A phenylalanine sits in a loop of our target, just after a helix ends and just before a strand begins. Around it lie leucines, a tyrosine and a scattering of polar and charged residues. The protein is a PIN domain from Thermoanaerobacter, and we follow a 63-residue minibinder as it is modified against this surface.

Here is the target: MKKIYLDTSVISFLEAHDAPDKMEITRKWWNKGRLYSQIYISELTLREIQNCPEPKRSKLLKELSSINFGYIKINKAIKSLAEHYVSQNIIPVKYKDDALHIAIATLSNCDIILSWNFKHMVKLKTIREVNNINRQLGYKTINIMAPSELIEKEGSD

And here is the starting binder: KKKKGKKKMTEKEAEKKLKKLAKLMKKKGFPESFIVAIITLAKDSKDFETYYNNIEEMVKEEQ

The two are predicted to dock like this:
């Protein structure tokens, strides 16, 4: 059973009425594909939802309340790894929370990070450079993909 | 502007409210992982009252 870490964008797009194609894809995975995986979210995920304005914040919390997930607290090792990703110029310091999401998933032994963040996370250069560092430090490699990619991969298999 | 009578709770008052909320969530059958996550995040919330009220309202609407 795969361990899938969700960044906040996946949850957010469950209610993204201004992006109905991504919303539909996200809901399709949420209602079906999700059931075959072990789902993880983190302290960072909930903090980002907390910062959403109402009524979106309440809707997203309700979506989370309907599922079982592993909950990851941020610790010193996670913060250090995220800072390392930033110091190696993989992710700009302005977007250090994206590095933090990757560090959280890596040190929690997740197989996949699911994200709609094509700017910094679902990006070939980011994936390659993060995994180079992960291997050098003795951590497992991580796959980062969008919900559309995960559904397509599962449908072709 | 918000009502002037609204003031931040003491840590003791917040702890008491969070214990009550956790009990209610457990009674209503919310997943333990969700309860732990919600309670843990409350300690770091910039606006505890808004956070608590949003969660409490959501919990009361569930079955």
């Amino acid at each position: 059973m795969k361990k899938i870490y969700l960044d906040t964008s996946v949850i957010s797009f469950l209610e993204a009425h201004d992006a109905p194609d991504k919303m539909e894809i996200t809901r399709k995975w949420w209602n079906k594909g999700r059931l075959y995986s072990q789902i993880y979210i983190s302290e960072l995920t909930l903090r980002e939802i907390q910062n959403c304005p109402e009524p979106k914040r309440s809707k997203l919390l309700k979506e989370l309340s309907s599922i079982n997930f592993g909950y990851i607290k941020i610790n010193k090792a996670i913060k250090s790894l995220a800072e390392h990703y930033v110091s190696q110029n993989i992710i700009p310091v302005k977007y250090k929370d994206d590095a933090l999401h990757i560090a959280i998933a890596t040190l929690s032994n997740c197989d996949i990070i699911l994200s709609w963040n094509f700017k910094h996370m679902v990006k070939l250069k980011t994936i390659r450079e993060v995994n180079n560092i992960n291997r050098q430090l003795g951590y497992k490699t991580i796959n980062i993909m969008a919900p559309s990619e995960l559904i397509e991969k599962e449908g072709s298999d | 502007k918000k009502k002037k009578g609204k003031k931040k709770m003491t840590e003791k008052e917040a702890e008491k409210k969070l214990k009550k909320l956790a009990k209610l969530m457990k009674k209503k059958g919310f997943p333990e992982s969700f309860i732990v996550a919600i309670i843990t995040l409350a300690k770091d919330s910039k606006d505890f009252e808004t956070y608590y009220n949003n969660i409490e309202e959501m919990v009361k609407e569930e079955q």

Every structure and every verdict on binding comes from computer prediction, with nothing measured at the bench. A script picks the substitutions, and each trial is built on and compared with the best design so far, which we call the template. At the outset, the prediction cannot place the binder on the target with confidence.

## Trial 1: E62Y

We begin with E62Y, in the binder's C-terminal tail, and the modelled interaction gets weaker. An acid gives way to an aromatic ring, but neither version docks reliably, so we have no contacts to explain the drop. We keep the starting design.

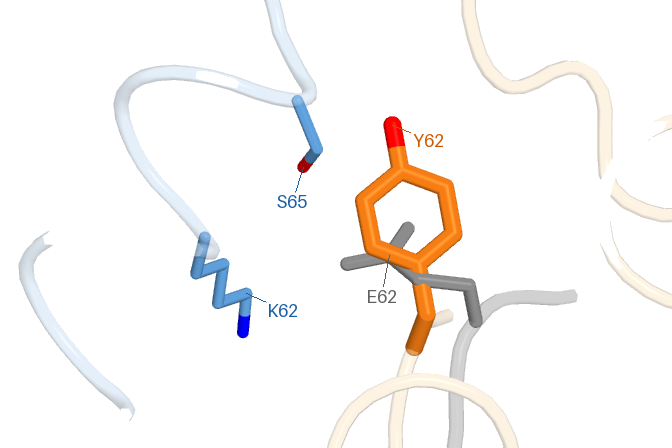
E62Y near target K62 and S65, with the old side chain in gray, the new one in orange and target residues in blue. Here and below, any dashes link polar atoms that lie close in one sampled model; the discussion ignores those that don't recur across predictions.

## Trial 2: F34I

F34I, in the binder's second helix, weakens the modelled interaction. Isoleucine is still hydrophobic, though smaller and branched close to the backbone. With the placement uncertain before and after, we cannot say which difference matters. F34 stays.

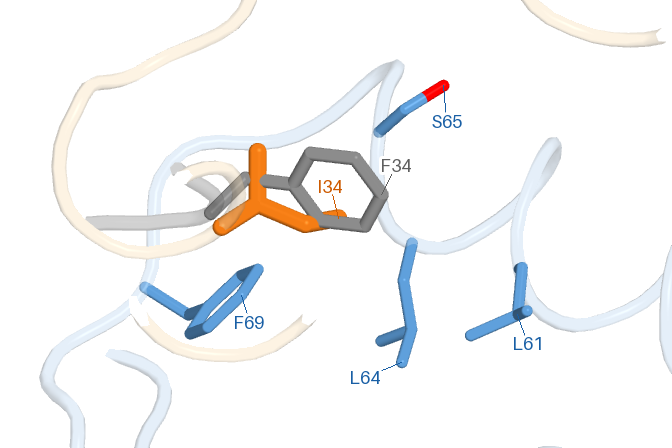
F34I, shown with target L61, L64, S65 and F69.

## Trial 3: M58E

With M58E, in the third helix, the modelled interaction gets weaker. A flexible, oily side chain becomes a charged one, which is costly to bury. That is only a possible reason, since there is still no trustworthy complex. The template keeps its methionine.

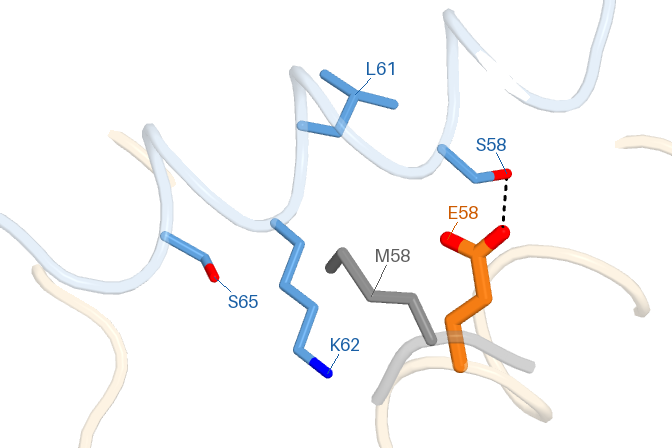
M58E beside target S58, L61, K62 and S65.

## Trial 4: S45A

S45A leaves the modelled interaction about the same. It removes a hydroxyl from the loop between the binder's second and third helices. The variant does settle on the target, with the alanine just grazing target Q50, but that brings no clear gain and we do not carry it forward.

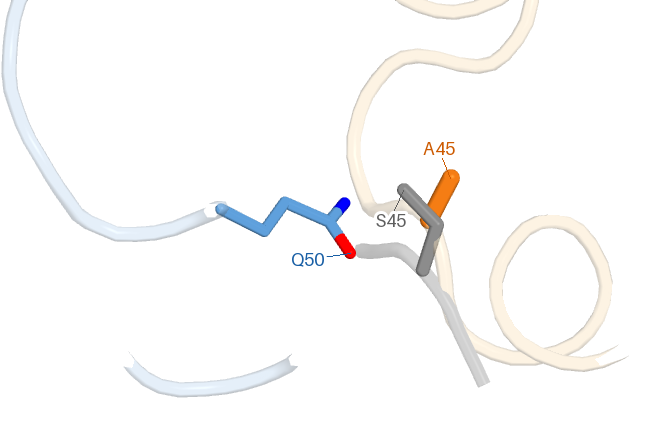
S45A and target Q50.

## Trial 5: E62A

Back in the tail, E62A makes the modelled interaction weaker. Both substitutions tried here remove a negative charge, which might matter, but the docking remains too uncertain to identify a partner for it. The glutamate remains.

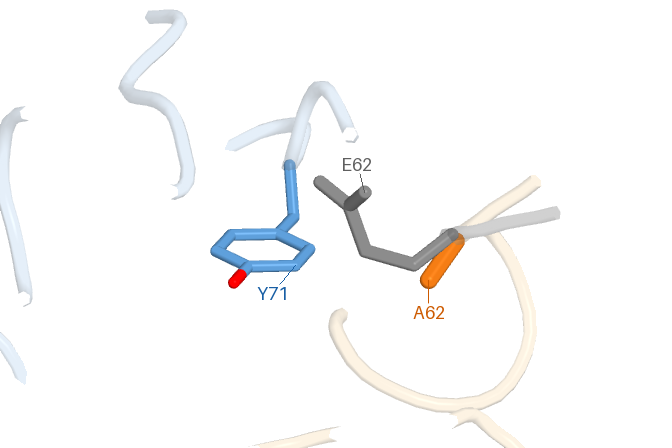
E62A with target Y71, the old binder laid onto the new pose.

## Trial 6: S33N

S33N, early in the second helix, makes little difference to the modelled interaction. One small polar side chain replaces another, and neither design finds a dependable position on the target. The template is unchanged.

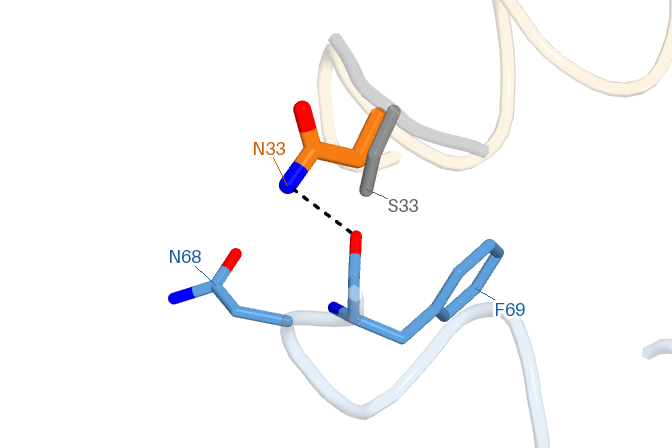
S33N next to target N68 and F69.

## Trial 7: Y51N

After Y51N, in the third helix, the modelled interaction is roughly level. Trading a large ring for a small amide is a big chemical change, but a tie between two uncertain complexes says little about the position. We keep Y51.

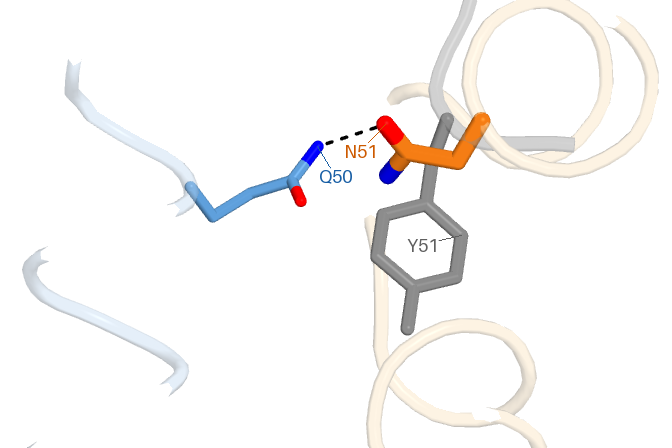
Y51N with target Q50.

## Trial 8: L41F

With L41F, in the second helix, the modelled interaction gets much stronger. The leucine version has no reliable placement, whereas the phenylalanine rests against target E43, L46 and R47.

Two of those neighbours are charged, so why might a ring suit them? Glutamate and arginine carry their charges at the ends of carbon chains, and those chains can join L46 in forming a nonpolar surface. A broad, flat ring plausibly covers it better than leucine does. This design becomes the template.

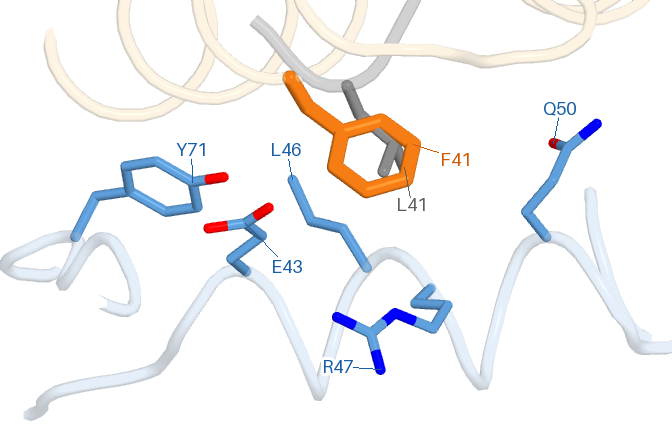
L41F among target E43, L46, R47, Q50 and Y71.

## Trial 9: P31D and F41W

Together, P31D and F41W make the modelled interaction far weaker. In the template, P31, in the loop before the second helix, leans on target S65, and F41 covers target E43, L46 and R47. In the variant, the binder can no longer be placed with confidence.

Tryptophan may be too large for that spot, or aspartate may bring an unwelcome charge to the interface. We cannot separate the two, and both are dropped.

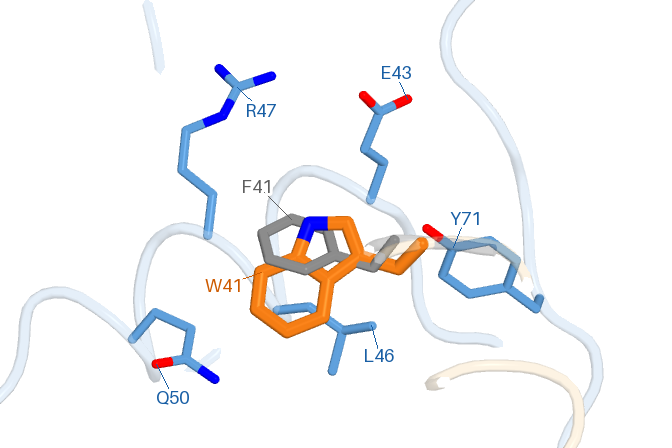
F41W among target E43, L46, R47, Q50 and Y71.

## Trial 10: P31T

P31T strengthens the modelled interaction. Where proline simply lies against target S65, threonine makes a backbone-to-backbone hydrogen bond with it, contacts target S66 and I67, and hydrogen-bonds to the backbone of I67. Nearby, binder S33 gains its own bond to the I67 backbone.

Proline has neither a backbone NH nor a hydroxyl, and threonine supplies both. Where a target helix ends and turns into a loop, backbone groups are often free to accept such partners, which probably explains the gain. T31 joins the template.

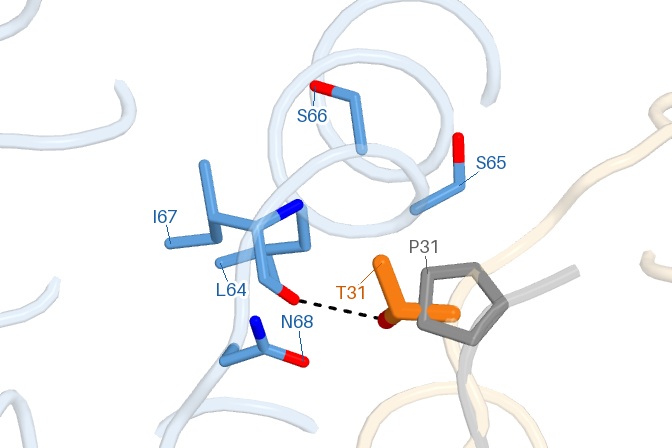
P31T alongside target L64, S65, S66, I67 and N68.

## Trial 11: E61A

The modelled interaction holds about steady with E61A, at the end of the third helix. The glutamate forms a salt bridge with target K62, plus a hydrogen bond through its backbone, while alanine makes no lasting contact. Binder M58 also loses touch with that lysine, and binder E62 moves against it.

A salt bridge at the edge of an interface competes with water and may contribute little overall. We stay with E61.

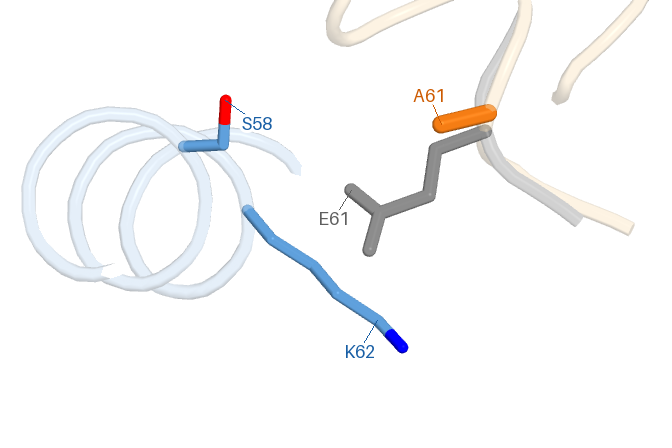
E61A near target S58 and K62.

## Trial 12: L21W

L21W, in the first helix, leaves the modelled interaction much weaker. Neither side chain has a steady contact with the target, and the one contact lost is between binder M58 and target S58. That hardly explains so large a drop. Perhaps the bulky ring disturbs how the binder's own helices fit together. L21 is retained.

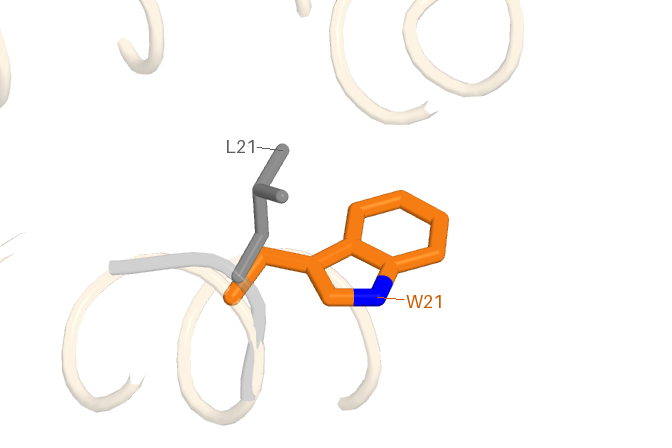
L21W, with no target residue close enough to be drawn.

## Trial 13: M58W and Q63K

When M58W and Q63K come in together, the modelled interaction gets stronger. Tryptophan meets the same target residues as methionine: S58, L61 and K62. At the binder's last position, neither glutamine nor lysine holds a contact. Elsewhere, binder S33 comes to lie against target F69, and binder N54 loses a hydrogen bond to target Q50.

The wider ring may cover the target's leucine and the lysine's carbon chain more fully. That is a tempting explanation, but neither substitution is tested alone, so the credit belongs to the pair. Both enter the template.

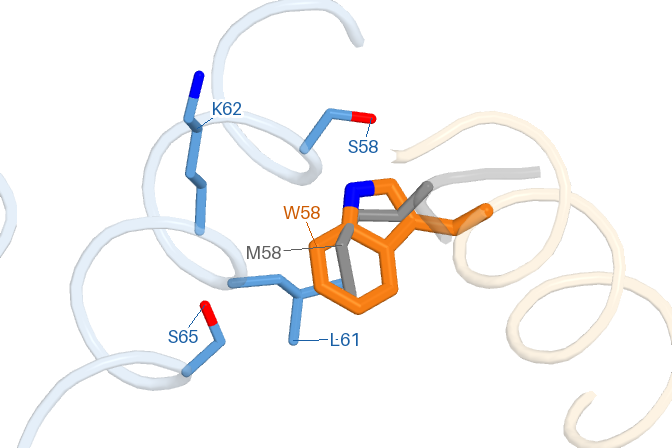
M58W beside target S58, L61, K62 and S65.

## Trial 14: E62D

E62D leaves the modelled interaction essentially unchanged. The glutamate only brushes target K62, and the shorter aspartate has no steady contact, while binder S33 picks up one with target N68. Unlike the earlier tyrosine and alanine, aspartate preserves the charge, though those trials are too uncertain to establish a rule. We keep E62.

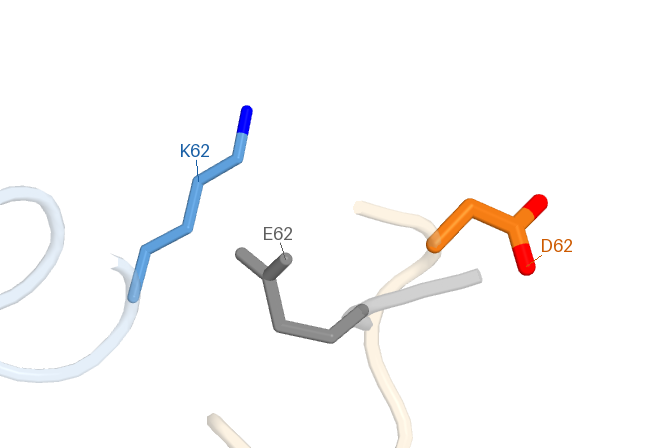
E62D and target K62.

## Trial 15: S33R and I55V

The pairing of S33R and I55V weakens the modelled interaction. Serine hydrogen-bonds to the backbone of target I67 and F69, whereas arginine only skims target N68, F69 and G70. Binder T31 also loses its bonds to target S65 and I67 and its contact with S66. In the third helix, valine loses the hold that isoleucine has on target L61.

Binder W58 gains a bond to the backbone of target S58, but that does not compensate. Arginine may be too long to sit close to the loop, and valine too short to reach the leucine. Either could be responsible, and neither is kept.

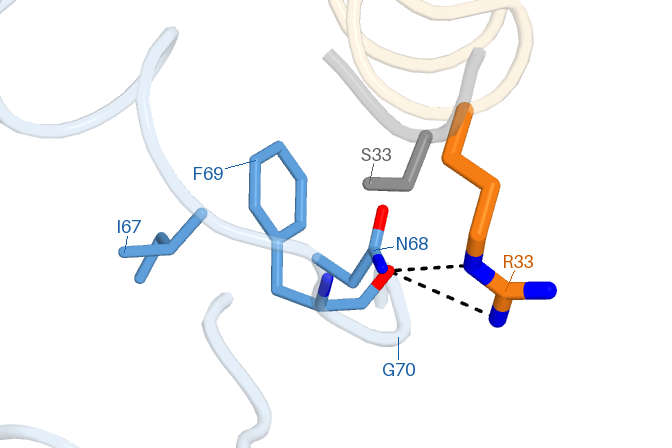
S33R along target I67, N68, F69 and G70.

## Trial 16: F34T

With F34T, the modelled interaction gets far weaker. The binder's phenylalanine nestles among target L61, L64, S65 and F69, and threonine reaches only F69. A small polar residue probably leaves this largely hydrophobic hollow unfilled. The template keeps F34.

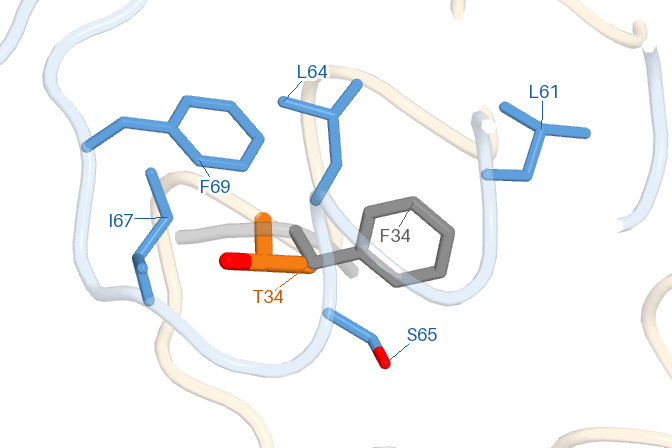
F34T among target L61, L64, S65, I67 and F69.

## Trial 17: A37L and Y51K

A37L and Y51K together sharply weaken the modelled interaction. Alanine, in the second helix, sits against target F69 and Y71, and leucine adds target I41 and L46. Meanwhile, lysine barely reaches target Q50, on which the tyrosine rests.

Notice what happens elsewhere. Binder F41 loses target E43 and R47, and binder I55 loses target L61, although binder W58 gains a hydrogen bond to target S58. Leucine may act as a wedge, adding contacts of its own while lifting its neighbours away, but losing the tyrosine could also contribute. We discard both.

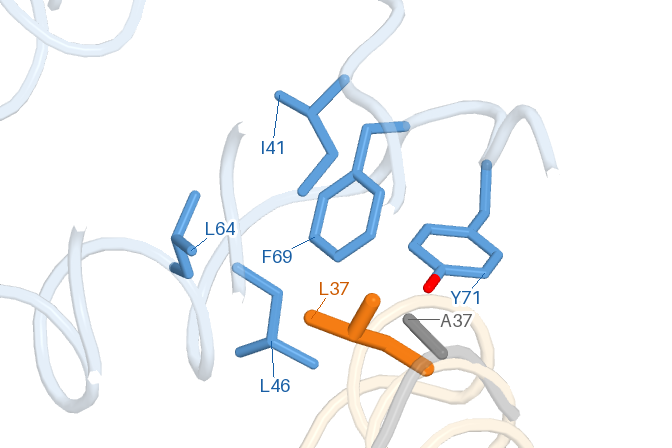
A37L facing target I41, L46, L64, F69 and Y71.

## Trial 18: F34A

F34A makes the modelled interaction much weaker. Alanine still touches target S65 and F69 but loses L61 and L64. Binder I55 also slips off target L61, and binder S33 gives up its bond to the target's I67 backbone while gaining contact with N68.

Alanine is nonpolar, so threonine's polarity is unlikely to be the whole story. Isoleucine also falls short, albeit in an uncertain complex. All three results suggest that this hollow needs the size and shape of the ring, so F34 stays.

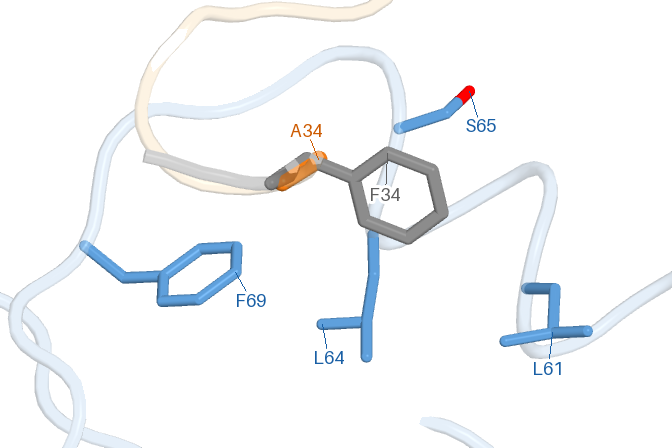
F34A among target L61, L64, S65 and F69.

## Trial 19: T40V

T40V, in the second helix, has no real effect on the modelled interaction. Both side chains lie against target Y71 and K73. Valine has nearly the shape of threonine, with a methyl in place of the hydroxyl, so shape seems to count for more than polarity here. The template retains T40.

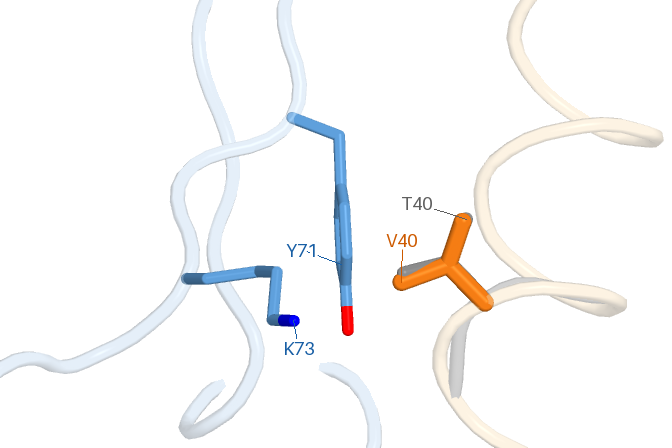
T40V beside target Y71 and K73.

## What this target wants

The best design overall comes from trial 13 and carries P31T, L41F, M58W and Q63K. Its modelled interaction is far stronger than that of the starting binder, and its interface is predicted with confidence.

Here is its sequence: KKKKGKKKMTEKEAEKKLKKLAKLMKKKGFTESFIVAIITFAKDSKDFETYYNNIEEWVKEEK

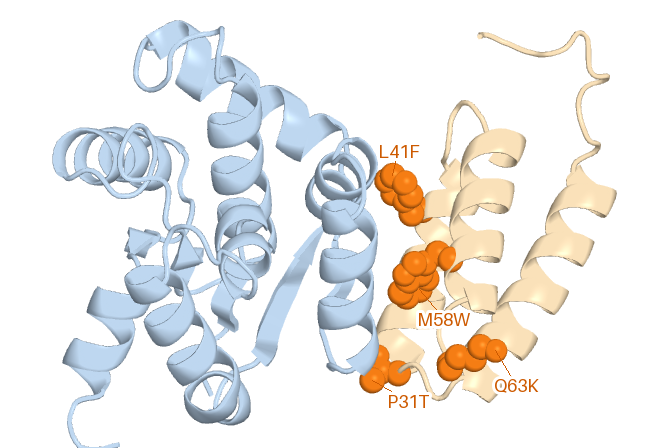
The whole final complex, with the target in pale blue, the binder in pale orange and the side chains that differ from the start as orange spheres.

The predictions favor two phenylalanines on the binder's second helix: F34 in the hollow formed by target L61, L64, S65 and F69, and F41 across target E43, L46 and R47. They also favor small hydroxyl-bearing residues, T31 and S33, that can hydrogen-bond to the target backbone between S65 and F69.

On the third helix, the preferred design places hydrophobic I55 and W58 against target L61, with Y51 on target Q50. A small A37 sits close to target F69 and Y71. The support for these choices comes mainly from paired substitutions. Binder F30 rests on target S65 and binder D44 forms a salt bridge with target K73, though neither is tested. Binder positions 40, 61 and 62 tolerate valine, alanine and aspartate, respectively.

The predictions argue most clearly against shrinking binder F34, putting tryptophan at binder position 21, or returning to proline at 31 or leucine at 41. More tentatively, they discourage extra bulk at binder positions 33, 37 and 41. Above all, they favor rings that fit the target's nonpolar patches, with short polar side chains meeting its exposed backbone.